# A helical minibinder against a Paenibacillus HPr domain-containing protein

## The starting interface

The starting design is an 89-residue helical minibinder that sits against a largely helical face of its target, an HPr domain-containing protein from Paenibacillus. No design here has been made or assayed, and all structures and binding effects are computed.

Target sequence: MRVHEIVIADDLRPEYLQQIVQYANQYRSDIKIRFEAECMQLDAKSILGMMLIPIRRGTRLTIQTKGADEEEAIEMMSSMLEKKEHQV

Starting binder: KKALVYSIMSQMDAEVANLDKDPNGYDKAEFLAKNMTDEMAKSVISQIFPEDSEEAKEMFKIFRKKVRKIKKLLKKWLKKNKKKHLLNQ

A model of the two together, with the target as the first chain:
């Protein structure tokens, strides 16, 4: 099991969230996103779950991966969630 | 854009169809059913379309209907699968 805490650099718009979910579904590991302040845990492979709450810049969350490819999965998730989108 | 909303709705249908294959499907469906609301539908549309646009109004009606349908499907699935879940605890 791998765990990584991050602070979101840019608001995650629905089109980017859809890409994140698509990439997450390519991994065999379970991928969970925890919002400690909200006592809420989302499945990164679930479009329904990931769209329940707007994920804003400054949101603190924890990525948890568990499974055969958990190291690759957490590296992909961290990269996508810490990525800054182009300046507007 | 409208295409993004339809793509999201298609993914939502696929996710519900695959609940039987998910070992955590019952807990997941229970959580999602609780959170499938008109407020969630408005939040999603507001992130895609300008708030006052005619497209936002049109797409909100379509998406809200989908969210309500998904909520009903989740509740039906939960009712059907409750016994199996209790046995696995």
């Amino acid at each position: 099991m791998r765990v990584h805490e991050i602070v979101i650099a840019d608001d995650l718009r629905p089109e980017y969230l859809q890409q994140i979910v698509q990439y997450a579904n390519q991994y065999r590991s379970d991928i969970k996103i925890r919002f400690e302040a909200e006592c809420m845990q989302l499945d990164a492979k679930s479009i329904l779950g990931m769209m329940l709450i707007p994920i804003r810049r400054g949101t603190r969350l924890t990525i948890q991966t568990k499974g055969a490819d958990e190291e690759e999965a957490i590296e992909m998730m961290s990269s996508m969630l810490e990525k800054k989108e182009h300046q507007v | 854009k409208k295409a993004l909303v339809y793509s999201i709705m298609s993914q939502m249908d696929a996710e519900v169809a695959n609940l039987d294959k998910d070992p955590n499907g019952y807990d997941k469906a229970e959580f999602l059913a609780k959170n499938m609301t008109d407020e969630m539908a408005k939040s999603v549309i507001s992130q895609i379309f300008p708030e006052d646009s005619e497209e936002a109004k049109e797409m909100f009606k379509i998406f809200r209907k989908k969210v309500r349908k998904i909520k009903k499907l989740l509740k039906k699935w939960l009712k059907k699968n409750k016994k199996k879940h209790l046995l696995n605890q």

The binder's first helix runs past target Pro14, Glu15 and Gln18 to the segment from Ser46 to Met51. Its second helix covers target Met40, Leu42, Leu48 and Leu52, with binder Lys28 forming a salt bridge to target Asp43. The third helix meets target Pro14, Met51, Leu52 and Pro54. Each step applies one or more replacements to the best design so far, called the template, and is judged against it.

## Contacts around target Ser46, Gln18 and Met51

Step 1 introduces E15Y/Q47I. Binder Glu15 hydrogen-bonds to target Ser46 and the backbone of Ile47 and Leu48, while binder Gln47 rests on target Pro14 and Pro54. Introduced into the template, the pair produces a large predicted loss in binding and is discarded. No reliable bound arrangement emerges. Tyrosine may be unable to reproduce the glutamate's hydrogen bonds, although either replacement could be responsible.

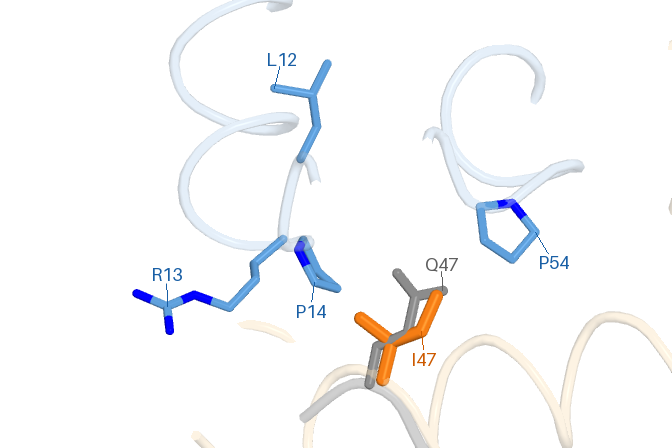
Q47I is overlaid on the earlier pose near target Pro14 and Pro54, with the old side chain gray, the new one orange and target residues blue. Dashes in these pictures mark polar contacts in a single prediction; the text follows the consensus of the predictions, so the two can differ.

Step 2 is S7M/T37S. Binder Ser7 hydrogen-bonds to target Gln18, and Thr37, in a binder loop, has no steady target contact. This binder is a much stronger predicted hit and becomes the template. Met7 lies against target Gln18 without the hydrogen bond, and Ser37 makes no lasting contact. Binder Met40 gains target Met51, while binder Gln47 loses target Pro54. A subtle repositioning of the third helix may contribute, but neither replacement can be credited alone.

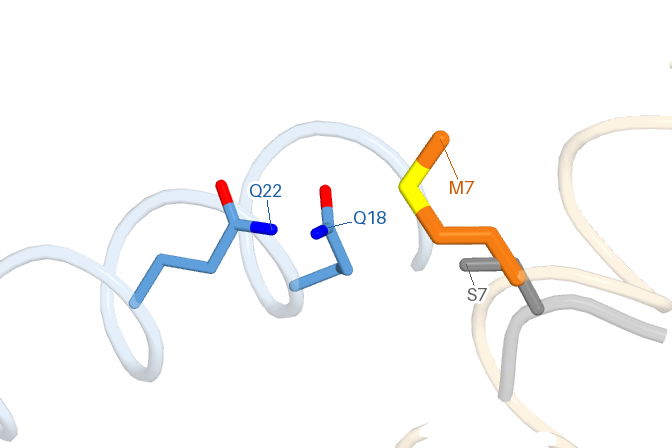
S7M is shown beside target Gln18 and Gln22.

Step 3 makes E54K in the binder's fourth helix, where Glu54 has no stable partner on the target. When the replacement enters the binder, predicted affinity holds, and the template is kept. Lys54 also stays off the target, which probably explains why reversing the charge matters so little.

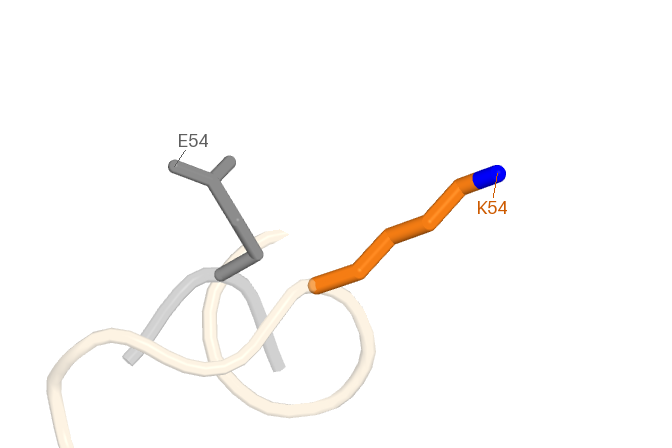
E54K is shown with no target residue close enough to draw.

Step 4 combines I8Y/I70W. Binder Ile8, in the first helix, touches target Met51, and binder Ile70, in the fourth, touches target Leu48. Were the binder to take on both, the expected result would be a severe loss of binding, so neither is retained. The variant cannot be placed with confidence. One or both aromatic rings may be too bulky for spaces that accommodate isoleucine.

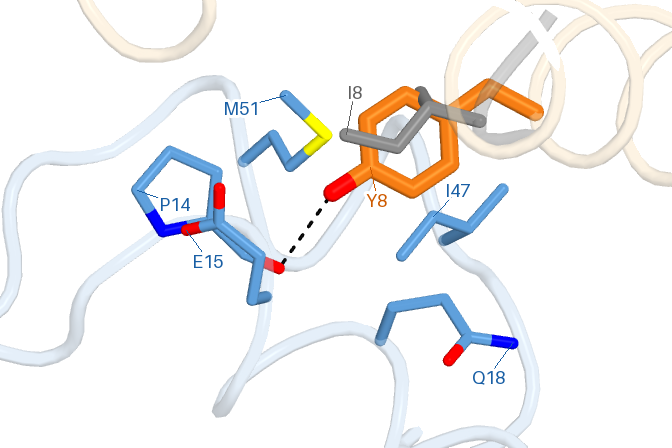
I8Y is shown among target Pro14, Gln18, Ile47 and Met51.

## The hydrophobic patch at target Leu48 and Leu52

Step 5 is L32R/I48M. Binder Leu32, in the second helix, contacts target Leu48, and binder Ile48, in the third, contacts target Pro14. In the template, these replacements produce a large loss in computed binding and are dropped. Arg32 hydrogen-bonds to target Ser46 and lies along Leu48 and Leu52, while Met48 still meets target Pro14. Target Gln18 gains packing from binder Leu4 and loses it from Gln11. Burying a charge among leucines may cost more than the new hydrogen bond returns, though Met48 could share the blame.

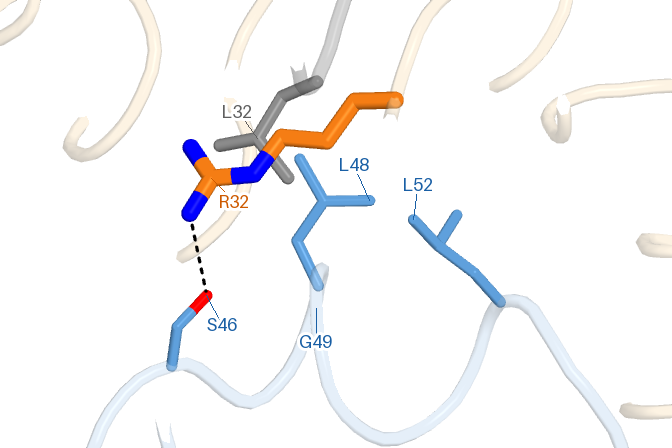
L32R is shown with target Ser46, Leu48, Gly49 and Leu52.

Step 6 introduces M12V/N35L. Binder Met12 reaches from the first helix to target Leu48 and Met51, and binder Asn35 from the second to target Leu52. The variant is a far weaker predicted hit than the template, which stands. No dependable complex is obtained. Valine is shorter than methionine and less favorable in helices, so it may leave a gap, but its effect is not separated from that of Leu35.

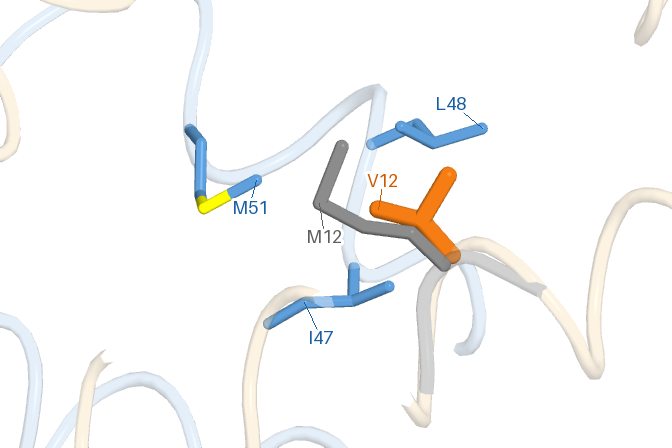
M12V is overlaid on the earlier pose beside target Ile47, Leu48 and Met51.

## The edge along target Pro14, Gln18 and Pro54

Step 7 changes neighbors in the third helix, Q47Y/I48M. Both original residues touch target Pro14, and binder Gln47 also makes a backbone hydrogen bond to target Arg13. With the pair in the binder, predicted affinity falls sharply, and the template is unchanged. Tyr47 leans on target Arg13 and Pro14 without that bond, and Met48 keeps its Pro14 contact. Binder Leu4 and Leu32 pick up target Gln18 and Leu52, respectively. The missing bond or a poorer fit of methionine may outweigh this extra packing.

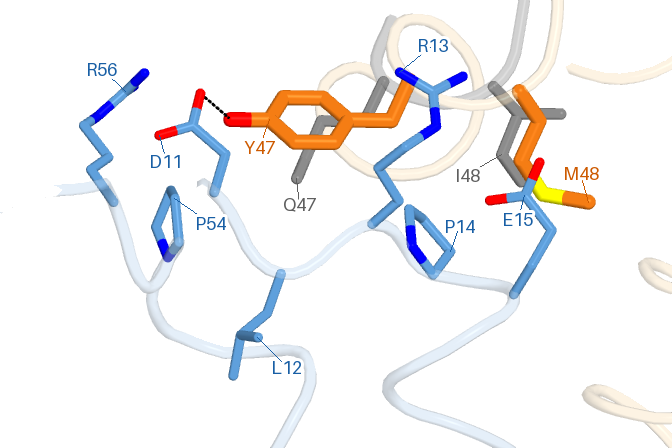
Q47Y/I48M is shown near target Arg13, Pro14 and Pro54.

Step 8 makes Q47M alone, replacing the same glutamine beside target Arg13 and Pro14. Were the binder to adopt it, the modelled result would be a loss of binding, so Gln47 stays. Met47 preserves both the backbone hydrogen bond and the packing, and the contacts do not explain the decline.

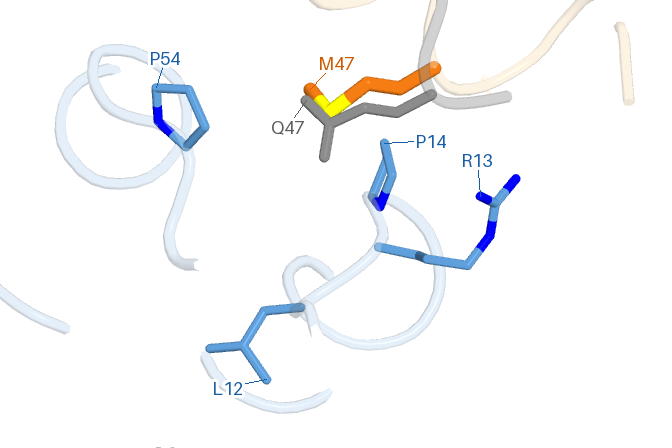
Q47M is shown with target Leu12, Arg13, Pro14 and Pro54.

Step 9 is M7Q/Q11W. Binder Met7 touches target Gln18, while binder Gln11, one turn along, hydrogen-bonds to Gln18 and lies against both it and target Ile47. Introduced into the template, the pair produces a large predicted loss and is set aside. The bound position becomes uncertain. Replacing a flexible amide with a rigid indole plausibly disrupts the pairing with target Gln18, although Gln7 may also contribute.

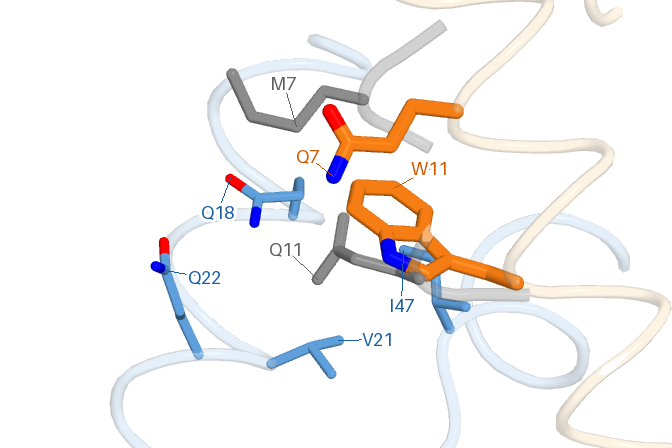
M7Q/Q11W is shown beside target Gln18, Val21, Gln22 and Ile47.

Step 10 combines S43N/L73Q. Binder Ser43, in the third helix, only grazes target Pro54, and binder Leu73, in the fourth, has no persistent target contact. This binder is a stronger predicted hit and takes over as the template. Asn43 now rests against target Pro54, while Gln73 remains uninvolved with the target. The longer reach of asparagine is a plausible cause, but an effect of Gln73 on the binder itself cannot be excluded.

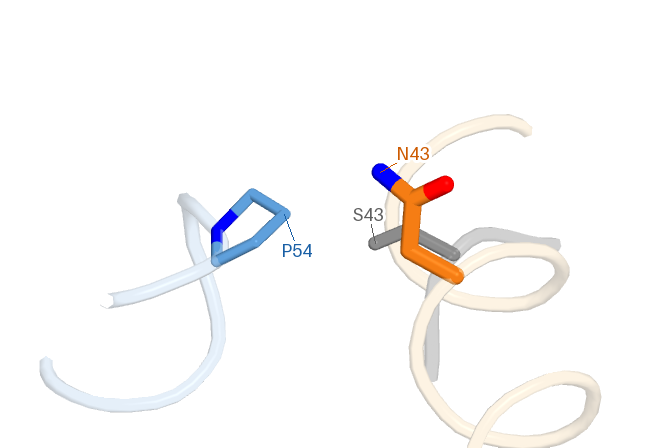
S43N is shown next to target Pro54.

## The polar contacts of the first helix

Step 11 introduces E15A/I48D. Binder Glu15 engages the target from Ser46 to Leu48, and binder Ile48 covers target Pro14. When both replacements enter the binder, computed affinity falls steeply, and neither is kept. No trustworthy placement is found. Alanine cannot form side-chain hydrogen bonds, and aspartate would put a charge against a nonpolar proline ring, so both are plausible liabilities.

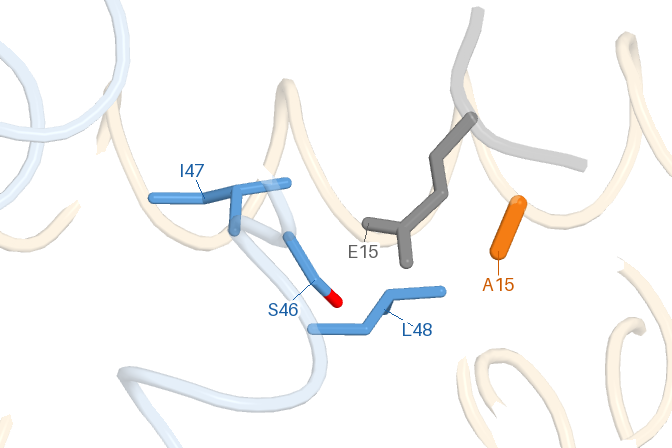
E15A is overlaid on the earlier pose beside target Ser46, Ile47 and Leu48.

Step 12 is E15N/I70L. Both original residues touch target Leu48, with binder Glu15 also supplying its hydrogen bonds to target Ser46 and the adjoining backbone. Were the binder to take on this pair, a large loss of binding would be expected, and the template remains. Asn15 retains the glutamate's contacts, but Leu70 lets go of target Leu48, and binder Phe63 loses target Met51. A neutral amide may bond more weakly than a carboxylate, or the fourth helix may fit less closely.

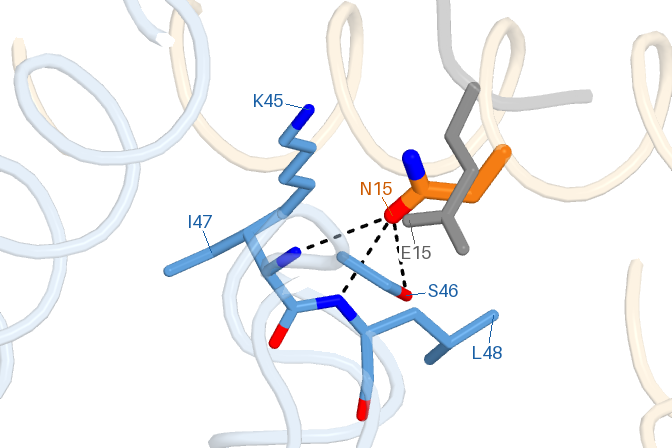
E15N is shown with target Lys45, Ser46, Ile47 and Leu48.

Step 13 makes M7S, restoring the starting residue where binder Met7 now only brushes target Gln18. In the template, it produces a predicted gain in binding and is carried forward. Ser7 hydrogen-bonds to target Gln18, and binder Gln11 regains its own bond to that residue. A small hydroxyl appears to suit this amide better than a loosely placed methionine. This suggests that T37S drives the gain in step 2, although it is never tested alone.

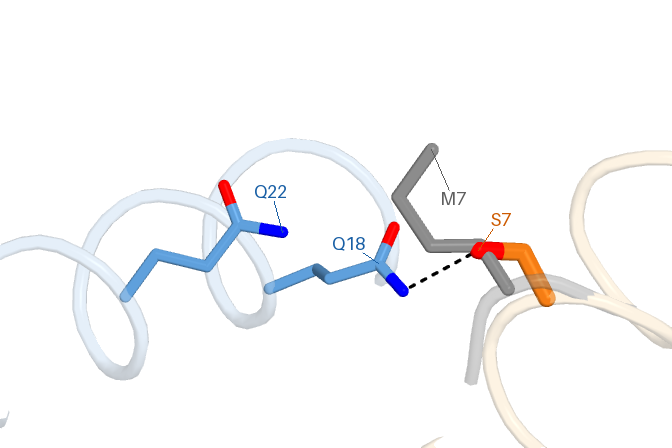
M7S is shown beside target Gln18 and Gln22.

## The proline contacts and the face from target Met40 to Leu52

Step 14 combines L4I/Q47M. Binder Leu4, in the first helix, touches target Glu15, and binder Gln47 meets target Arg13 and Pro14. The variant is a comparable predicted hit, so the template is retained. Ile4 and Met47 keep those contacts, Met47 adds target Asp11, and binder Ile8 reaches target Pro14. These additions may offset the cost of Q47M seen in step 8, though the template also differs.

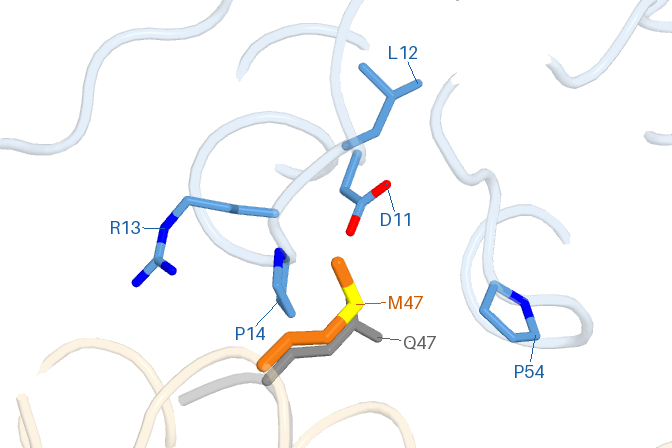
Q47M is shown with target Asp11, Arg13, Pro14 and Pro54.

Step 15 is N43F/I70V. Binder Asn43 lies on target Pro54, and binder Ile70 on target Leu48. With these replacements in the binder, predicted affinity drops markedly, and both are discarded. Phe43 and Val70 keep the same partners, and binder Gln11 adds packing against target Gln18. The contacts offer no clear explanation, though an exposed ring or a shortened side chain could each fit less well.

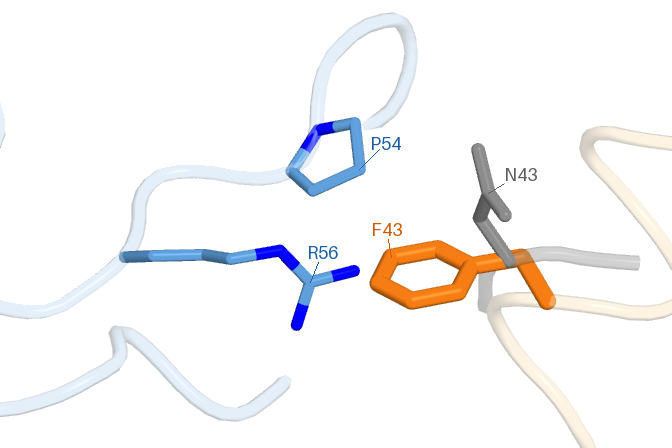
N43F is shown near target Pro54 and Arg56.

Step 16 makes E15F alone, at the binder glutamate that bonds to target Ser46 and the backbone of Ile47 and Leu48. Were the binder to adopt it, the computed result would be a large loss of binding, so Glu15 stays. The variant has no well-defined position on the target. Backbone amides exposed at the start of a helix, as at target Ile47 and Leu48, generally favor a carboxylate, and a phenyl ring probably leaves them unsatisfied.

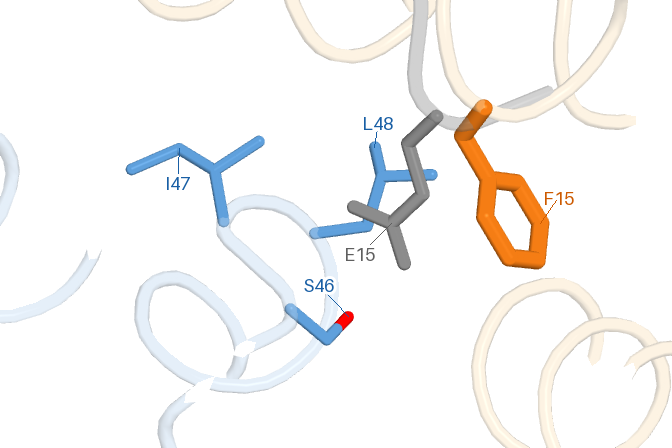
E15F is overlaid on the earlier pose beside target Ser46, Ile47 and Leu48.

Step 17 introduces F31V/M36Y. Binder Phe31, in the second helix, spans target Met40, Leu42 and Leu52, and Met36, in the following binder loop, touches target Leu48. Introduced into the template, the pair produces a large predicted loss and is not kept. Val31 has no steady contact, Tyr36 still meets target Leu48, and the binder shifts. Binder Glu15 loses its bonds to the target backbone and approaches the like-charged target Asp43, while binder Met12 loses target Met51. New packing by binder Ile8 and Gln11 apparently does not compensate. Removal of the phenyl ring may permit the shift, or tyrosine may force it.

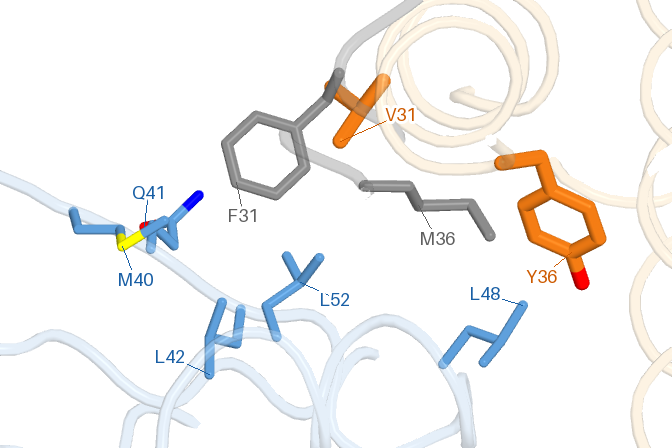
F31V/M36Y is shown with target Met40, Leu42, Leu48 and Leu52.

## The complete interface

The best design comes from step 13. It carries T37S/S43N/L73Q relative to the start, is predicted to bind far better, and has a confidently modelled interface.

Final binder: KKALVYSIMSQMDAEVANLDKDPNGYDKAEFLAKNMSDEMAKNVISQIFPEDSEEAKEMFKIFRKKVRKIKKQLKKWLKKNKKKHLLNQ

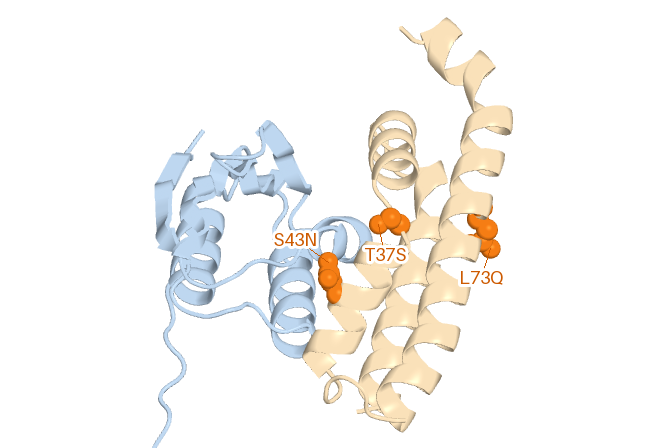
The final complex is shown with the target pale blue, the binder pale orange and side chains that differ from the start as orange spheres.

The predictions favor a binder that surrounds target Leu48, Met51 and Leu52 with closely fitted nonpolar side chains, here Ile8, Met12, Phe31, Leu32, Met36, Met40, Val44, Phe63 and Ile70. Beside this patch, they favor glutamate at binder position 15 for target Ser46 and the adjoining backbone, and polar Ser7 and Gln11 for target Gln18. Binder Gln47 and Ile48 cover target Pro14, and binder Asn43 reaches target Pro54. The salt bridge from binder Lys28 to target Asp43 persists, but its value is untested.

The clearest change to avoid is an aromatic ring in place of binder Glu15. Paired replacements also argue, less directly, against bulky rings at binder positions 8, 11, 43, 47 and 70, charges at 32 and 48, and shorter side chains at 12, 15, 31 and 70. Throughout, the predictions favor preserving the polar bonds and the close nonpolar fit over simply adding contacts.